Shikimate kinase, the target here, phosphorylates shikimate on the pathway to the aromatic amino acids. The site spans several helices and loops, mixing hydrophobic side chains with charged ones. The binder is a three-helix miniprotein of 74 residues.

Target sequence: MGIGSARGLGVALVGYRGTGKSTVGRIVADRLGWAFEDADEVLERRVGRPIASIFSERGEPAFRDLEAGTLRELTARSRLVIATGGGVVLREENREVLRAFGFVAWLSARPGTIVDRLRADPAGRPALTAAGLLGEVAEVLGRREALYRELAGAEVDTEGRSPGQVAEAVLAALPGSYREGP

Starting binder: MSEEEKEEIKREAPKAGDLIDWYELINKFAKEGNLERIKEVIAQVEEFIKEFPKLKNLREKFEEKKKEKLKEAE

Computed backbone of the complex, before any changes:
Amino acid sequence: MGIGSARGLGVALVGYRGTGKSTVGRIVADRLGWAFEDADEVLERRVGRPIASIFSERGEPAFRDLEAGTLRELTARSRLVIATGGGVVLREENREVLRAFGFVAWLSARPGTIVDRLRADPAGRPALTAAGLLGEVAEVLGRREALYRELAGAEVDTEGRSPGQVAEAVLAALPGSYREGP
Amino acid sequence: MSEEEKEEIKREAPKAGDLIDWYELINKFAKEGNLERIKEVIAQVEEFIKEFPKLKNLREKFEEKKKEKLKEAE
Repeated sequence: MGIGSARGLGVALVGYRGTGKSTVGRIVADRLGWAFEDADEVLERRVGRPIASIFSERGEPAFRDLEAGTLRELTARSRLVIATGGGVVLREENREVLRAFGFVAWLSARPGTIVDRLRADPAGRPALTAAGLLGEVAEVLGRREALYRELAGAEVDTEGRSPGQVAEAVLAALPGSYREGP
Repeated sequence: MSEEEKEEIKREAPKAGDLIDWYELINKFAKEGNLERIKEVIAQVEEFIKEFPKLKNLREKFEEKKKEKLKEAE
């Protein structure tokens, strides 16, 4: 079989946090003339609560169920670029939904680069020192890399690239059917 | 919860990625029998959560996870 489903055209960005999925996704969507959604933001709007409060009130399993439901609704659309949460790939059902949705691009970076980007985030992560944050990222990314690689139609390395350059690489990786031709 | 409280939490509280990573690490270290790393992660989470009293149940959820995994690792 190897041929894509009858689903509409769609692009999903997967990858660890700190790889610029939302910024890149907005640029990709603009270039395609498509809509853009950040899945975590959609989830928060639908529930009417921040994710941290969902965890606090209902716990991690409830968040995972809401995450999966949000993804199903987004992936029923076409001509949409979705920036996904970094852990969305942990459930097999989400991976199946993403495969059916369209082209999946994995935005990648080395653990040290991710740490540097996360440390620049004003929110800072007080739960970890710089050495602890590097260890956390390396361990989590190591587990998830196989899942991202298996799911993605292309890996797009973000090292040393601007969001615009990363977006251009995503666009270049899309199947020819995604581009408007003469 | 008021709209102002929702905005404050969105700006200042742990992001989904942080919460998910902490859960994943507890599970991983439990599988490896690495009690010291489990305790280290939990202690850091607890210190961070102290600054967000409006998320007090989040501490309880992580305490439940810690207790479960420490018990299993024994």

All structures and binding outcomes here are computed predictions, and none has been measured. Each candidate is made from the current lead, the best design so far, and compared with it. Changes always refer to binder residues.

## Candidate 1

Problem: L19 in helix 1 rests on target F55. In helix 2, F48 rests on target P126, while R37 has no steady partner. Is predicted complex formation favoured or disfavoured by L19→Y + R37→Y + F48→Y?

Solution: Strongly disfavoured, so the starting design remains the lead. No reliable bound arrangement emerges. Tyrosine may be too large or polar for the packing positions, but no single change can be blamed.

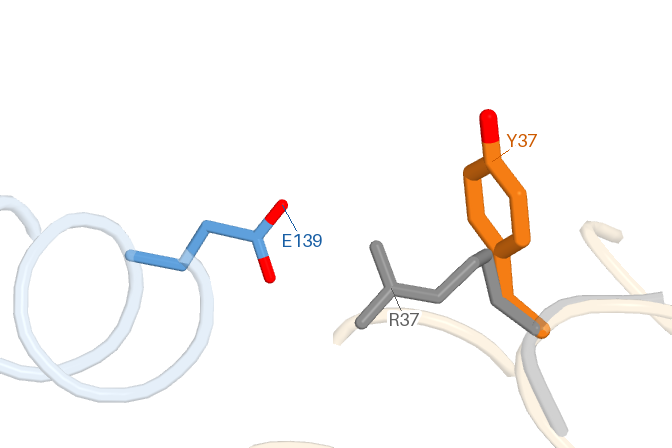
R37→Y overlaid on the lead's pose near target E139, with the old side chain gray, the new one orange and the target blue. Only one of the repeated predictions is pictured each time, with dashes for its possible hydrogen bonds; the text goes by what most predictions agree on, which may be fewer bonds.

## Candidate 2

Problem: Q44 in helix 2 lies against target A127. Classify the effect of Q44→K on predicted binding as increased, decreased or unchanged.

Solution: Increased, and this becomes the current lead. K44 forms a salt bridge with target E136, and the binder shifts, its W22 now hydrogen-bonding to that same glutamate. These gains probably outweigh the contacts lost by binder K6 with target G48 and P50, and by binder I20 with target R64.

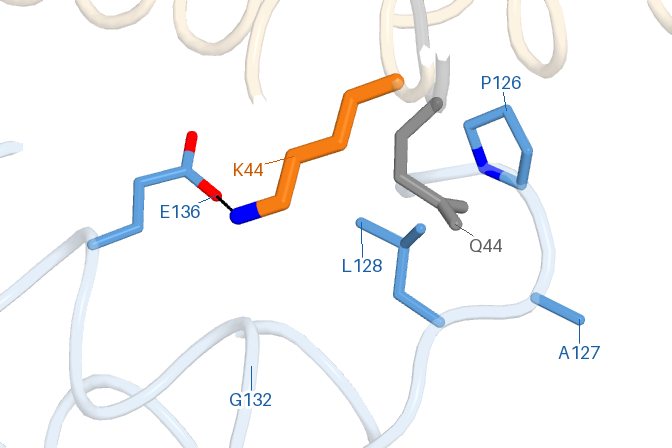
Q44→K with target P126, A127, L128 and E136.

## Candidate 3

Problem: A16 in helix 1 touches target I51. Does A16→L strengthen the binder's modelled hold on the target?

Solution: No, predicted binding gets much weaker, and alanine stays. The complex cannot be modelled with confidence, perhaps because leucine lacks room as this lead sits.

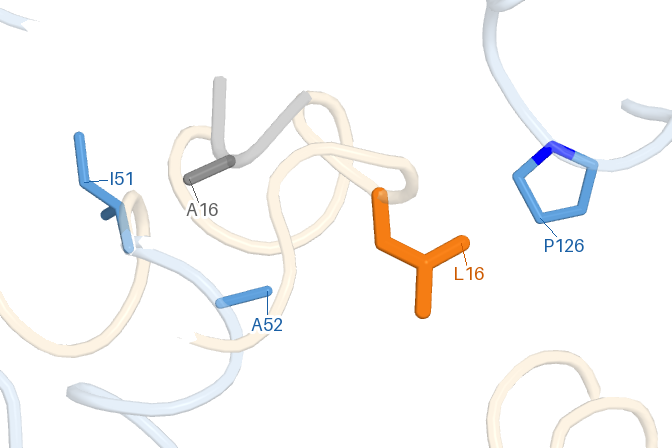
A16→L overlaid on the lead's pose near target I51, A52 and P126.

## Candidate 4

Problem: In helix 1, I20 meets target F55 and F63, while K28 pairs with target E139 and leans on target R143. Binder E12 (helix 1) and K65 (helix 3) lack steady contacts. Is computed binding lower or higher after E12→I + I20→M + K28→S + K65→F?

Solution: Much higher, and all four carry forward. M20 keeps both aromatic partners, S28 retains target R143, I12 grazes target A52, and F65 finds no steady partner. The binder shifts, gaining contacts with target S53 and G124, while its D18 leaves target R125. Flexible methionine may fit the rings better, though its contribution is not isolated.

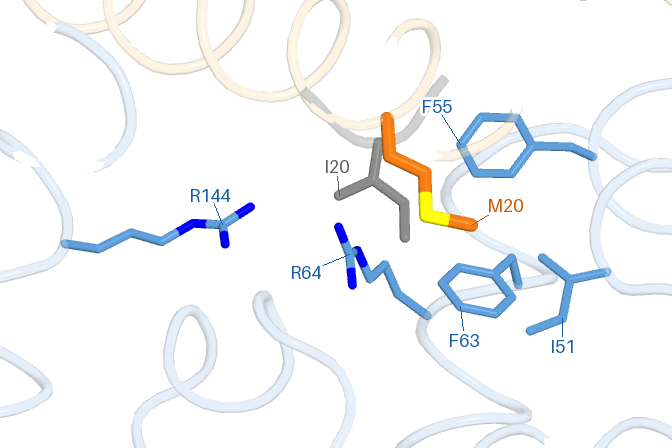
I20→M with target I51, F55 and F63.

## Candidate 5

Problem: In helix 1, A13 grazes target A52 and L19 rests on target F55. R37 in helix 2 now pairs with target E139, and loop residue L55 brushes target S56. Would you expect A13→I + L19→Q + R37→M + L55→A to make a weaker binder?

Solution: Yes, far weaker in prediction, with no dependable pose, so the lead stands. Placing a polar amide against a phenyl ring and removing a salt bridge are both plausible costs.

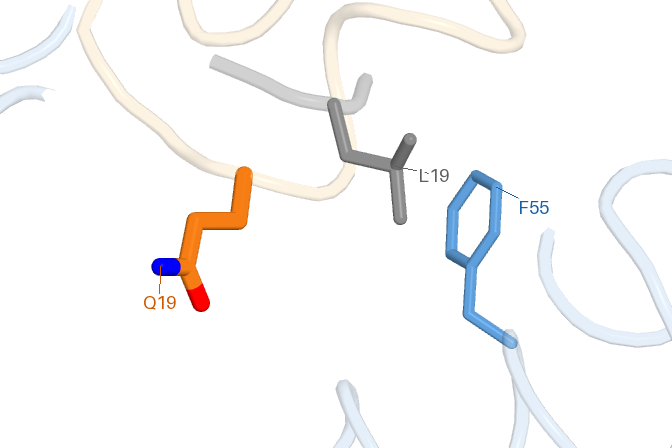
L19→Q overlaid on the lead's pose beside target F55.

## Candidate 6

Problem: In helix 1, W22 touches target L128 and hydrogen-bonds to target E136, while E24 touches target L90 and pairs with target R144. N57 in helix 3 meets target E57. Do the predictions favour or disfavour complex formation after W22→R + E24→S + N57→K?

Solution: They favour it, making this the current lead. R22 forms a salt bridge with target E136, S24 hydrogen-bonds to target R144, and K57 still meets target E57. The new charge pair may help, but this candidate alone cannot show that.

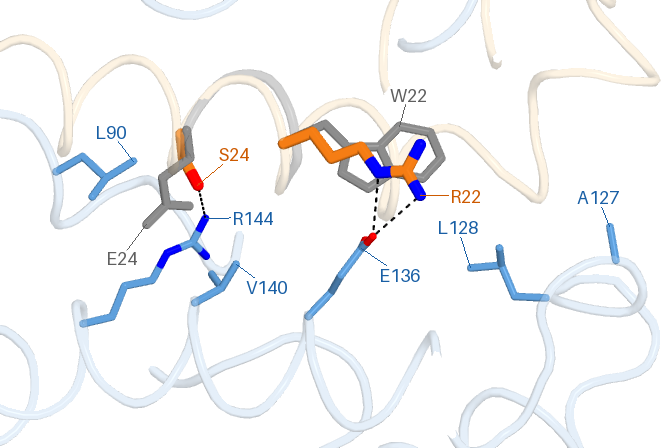
E24→S + W22→R with target L90, L128, E136 and R144.

## Candidate 7

Problem: K57 in helix 3 lies against target E57. Is computed binding increased, decreased or unchanged by K57→N?

Solution: Essentially unchanged, and the lead keeps lysine. Asparagine makes the same contact, suggesting that a positive charge adds little here.

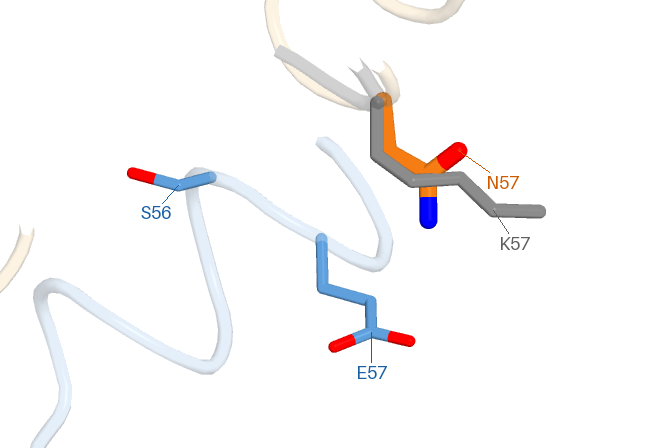
K57→N with target S56 and E57.

## Candidate 8

Problem: R22 in helix 1 forms a salt bridge with target E136. Does R22→W strengthen the predicted hold?

Solution: No, modelled binding gets weaker, so arginine stays. Tryptophan offers the glutamate a neutral hydrogen bond, probably a poorer match in this setting. Elsewhere, helix 1 gains contacts with target P50 and A52, but binder L19 leaves target F55 and binder D21 loses its salt bridge to target R144.

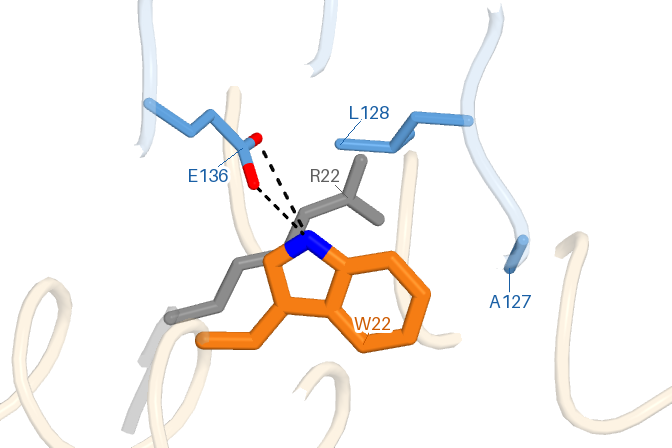
R22→W with target A127, L128 and E136.

## Candidate 9

Problem: In the current lead, A16 of helix 1 just brushes target A52. Is predicted binding lower or higher after A16→L?

Solution: Much lower, and the change is dropped. Again no trustworthy pose appears, so these surroundings may also fail to accommodate the extra bulk.

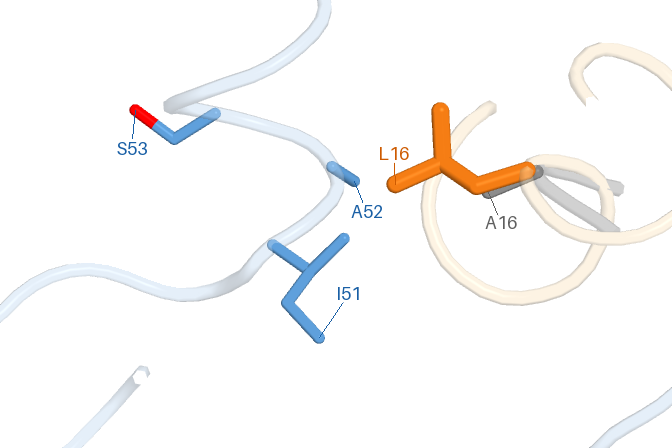
A16→L overlaid on the lead's pose near target I51, A52 and S53.

## Candidate 10

Problem: A16 brushes target A52, R22 pairs with target E136, and K57 meets target E57. Might you tell me whether A16→L + R22→W + K57→N is predicted to make a weaker binder?

Solution: It is predicted to be stronger, in fact, and becomes the current lead. L16 nestles against target I51, A52 and F55. W22 touches target L128 and hydrogen-bonds to target E136, N57 keeps its neighbour, and binder K15 gains a hydrogen bond to the backbone of target R125.

Separately, these changes fare far worse, worse and about the same, so their effects do not simply add. Together they may seat helix 1 so that leucine fits the hydrophobic patch. Candidate 3 also has all three residues, however, so the wider sequence matters in ways the contacts do not explain.

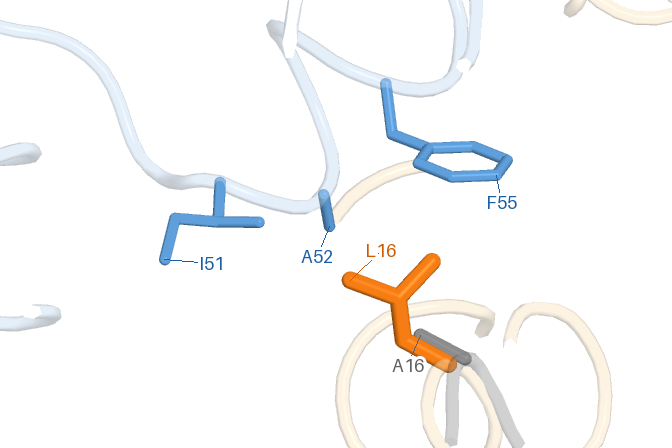
A16→L with target I51, A52 and F55.

## Candidate 11

Problem: D21 in helix 1 forms salt bridges with target R17 and R144, hydrogen-bonds to target Y16 and touches target V140. Is modelled complex formation favoured or disfavoured by D21→Y?

Solution: Strongly disfavoured, with no convincing pose, and aspartate stays. A bulky neutral ring probably cannot replace a compact carboxylate between two arginines.

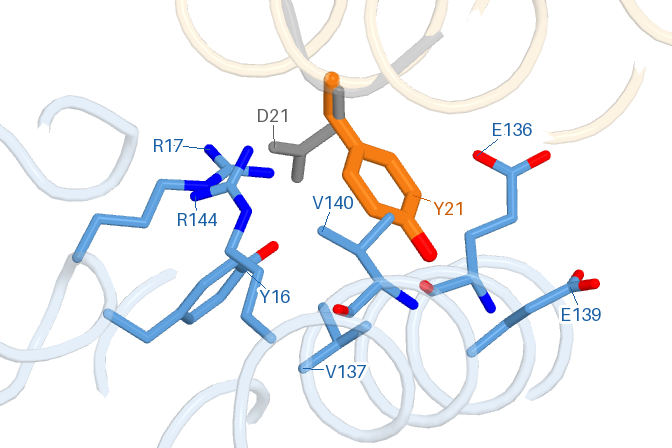
D21→Y overlaid on the lead's pose near target Y16, R17, V140 and R144.

## Candidate 12

Problem: L16 sits on target I51, A52 and F55, and W22 meets target L128 and E136. S24 grazes target L90 and R144, while R37 pairs with target E139. Classify predicted binding after L16→Y + W22→N + S24→D + R37→E as increased, decreased or unchanged.

Solution: Greatly decreased, so the lead stands. Without a reliable pose, the causes are conjecture: crowding at position 16, lost packing at 22, or repulsion between the new E37 and target E139.

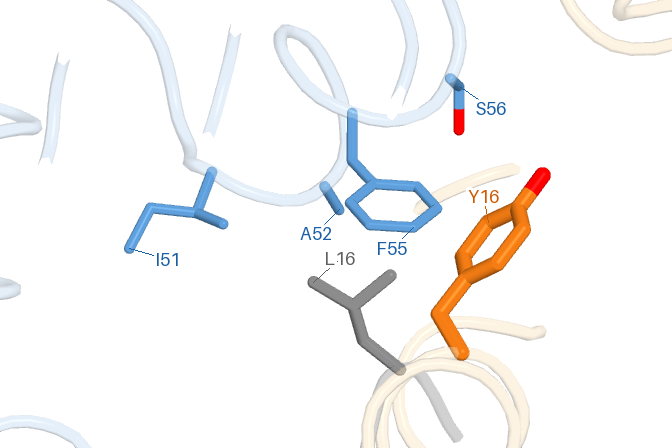
L16→Y overlaid on the lead's pose near target I51, A52 and F55.

## Candidate 13

Problem: N27 in helix 1 only skims target E60. Does N27→K strengthen the computed hold on the target?

Solution: No, predicted binding stays roughly where it was, and the lead is kept. K27 forms a salt bridge with target E60 but approaches positively charged target R64, and binder K15 loses its hydrogen bond to target R125. The gain and the costs may cancel.

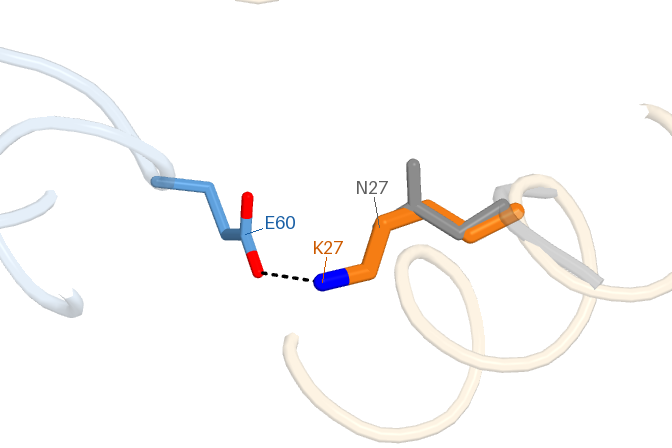
N27→K with target E60.

## Candidate 14

Problem: Along helix 1, D21 engages target Y16, R17, V140 and R144, Y23 rests on target F55 and E60, and L25 lies against target E139 and V140. Is modelled binding lower or higher after D21→T + Y23→S + L25→D?

Solution: Far lower, with no credible pose, and none is kept. Lost salt bridges, lost aromatic packing and a new negative charge near target E139 could each contribute.

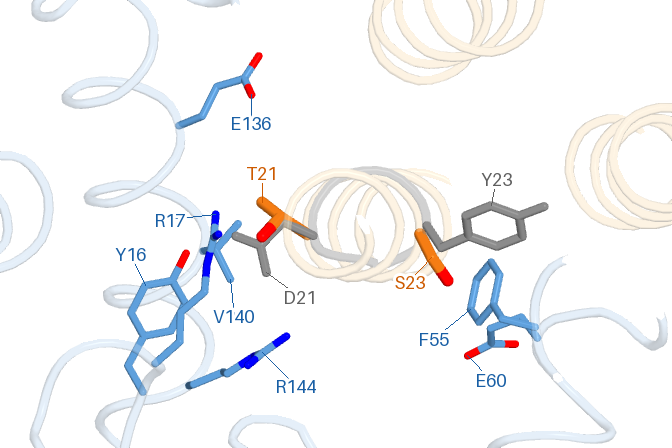
D21→T + Y23→S overlaid on the lead's pose near target R17, F55, E60 and R144.

## Candidate 15

Problem: In helix 1, K15 hydrogen-bonds to the backbone of target R125, and W22 meets target L128 and E136. Y23 rests on target F55 and E60, and F29 on target R143. Would you expect K15→N + W22→R + Y23→M + F29→Y to make a weaker binder?

Solution: Yes, predicted binding is weaker, and the lead stands. R22 pairs with target E136 and Y29 hydrogen-bonds to target E139. However, N15 touches target R125 and L128 without the hydrogen bond, and M23 retains only target F55. The losses may outweigh the gains, though no change is isolated.

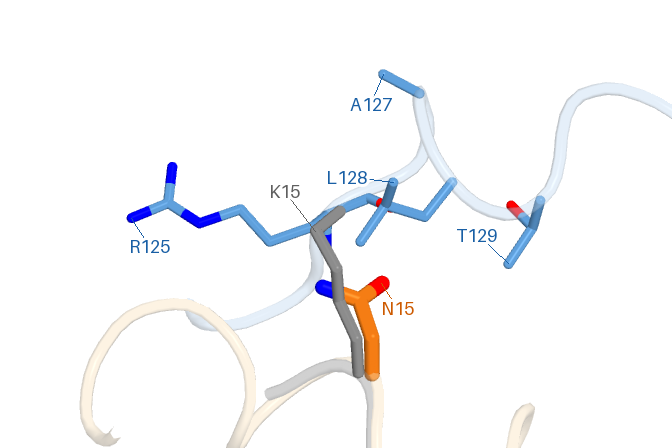
K15→N with target R125, A127, L128 and T129.

## What the target wants

The best design is candidate 10, predicted to bind far better than the start. It carries E12→I + A16→L + I20→M + E24→S + K28→S + Q44→K + K65→F.

Final binder: MSEEEKEEIKRIAPKLGDLMDWYSLINSFAKEGNLERIKEVIAKVEEFIKEFPKLKNLREKFEEFKKEKLKEAE

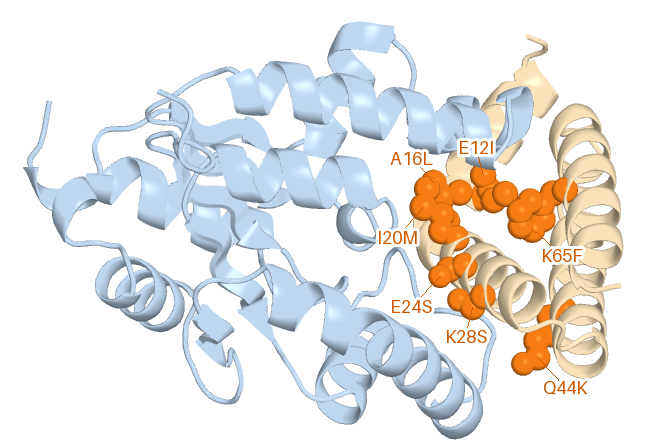
The final complex, with the target pale blue, the binder pale orange and side chains that differ from the start as orange spheres.

The predictions favour an interface carried mainly by helix 1. Binder L16, L19, M20 and Y23 supply hydrophobic packing around target F55, while small, acidic D21 sits between target R17 and R144. Binder D18 and E32 add salt bridges to target R17 and R143, respectively. From helix 2, positive R37 and K44 pair with target E139 and E136, with K44 helping even as a lone change. Helix 3 rests along target S56 to G59 and accepts asparagine or lysine at binder position 57.

Binder positions 16 and 22 are best judged together. Arginine at 22 is favoured over tryptophan alongside A16, whereas L16 is favoured only with W22 and N57 in the later sequence. The predictions argue against a bulky neutral residue at 21 and show no gain from lysine at 27, near target R64. Less certainly, since those changes come in groups, they discourage polar replacements at 19 and 23 and negative charges facing target E139.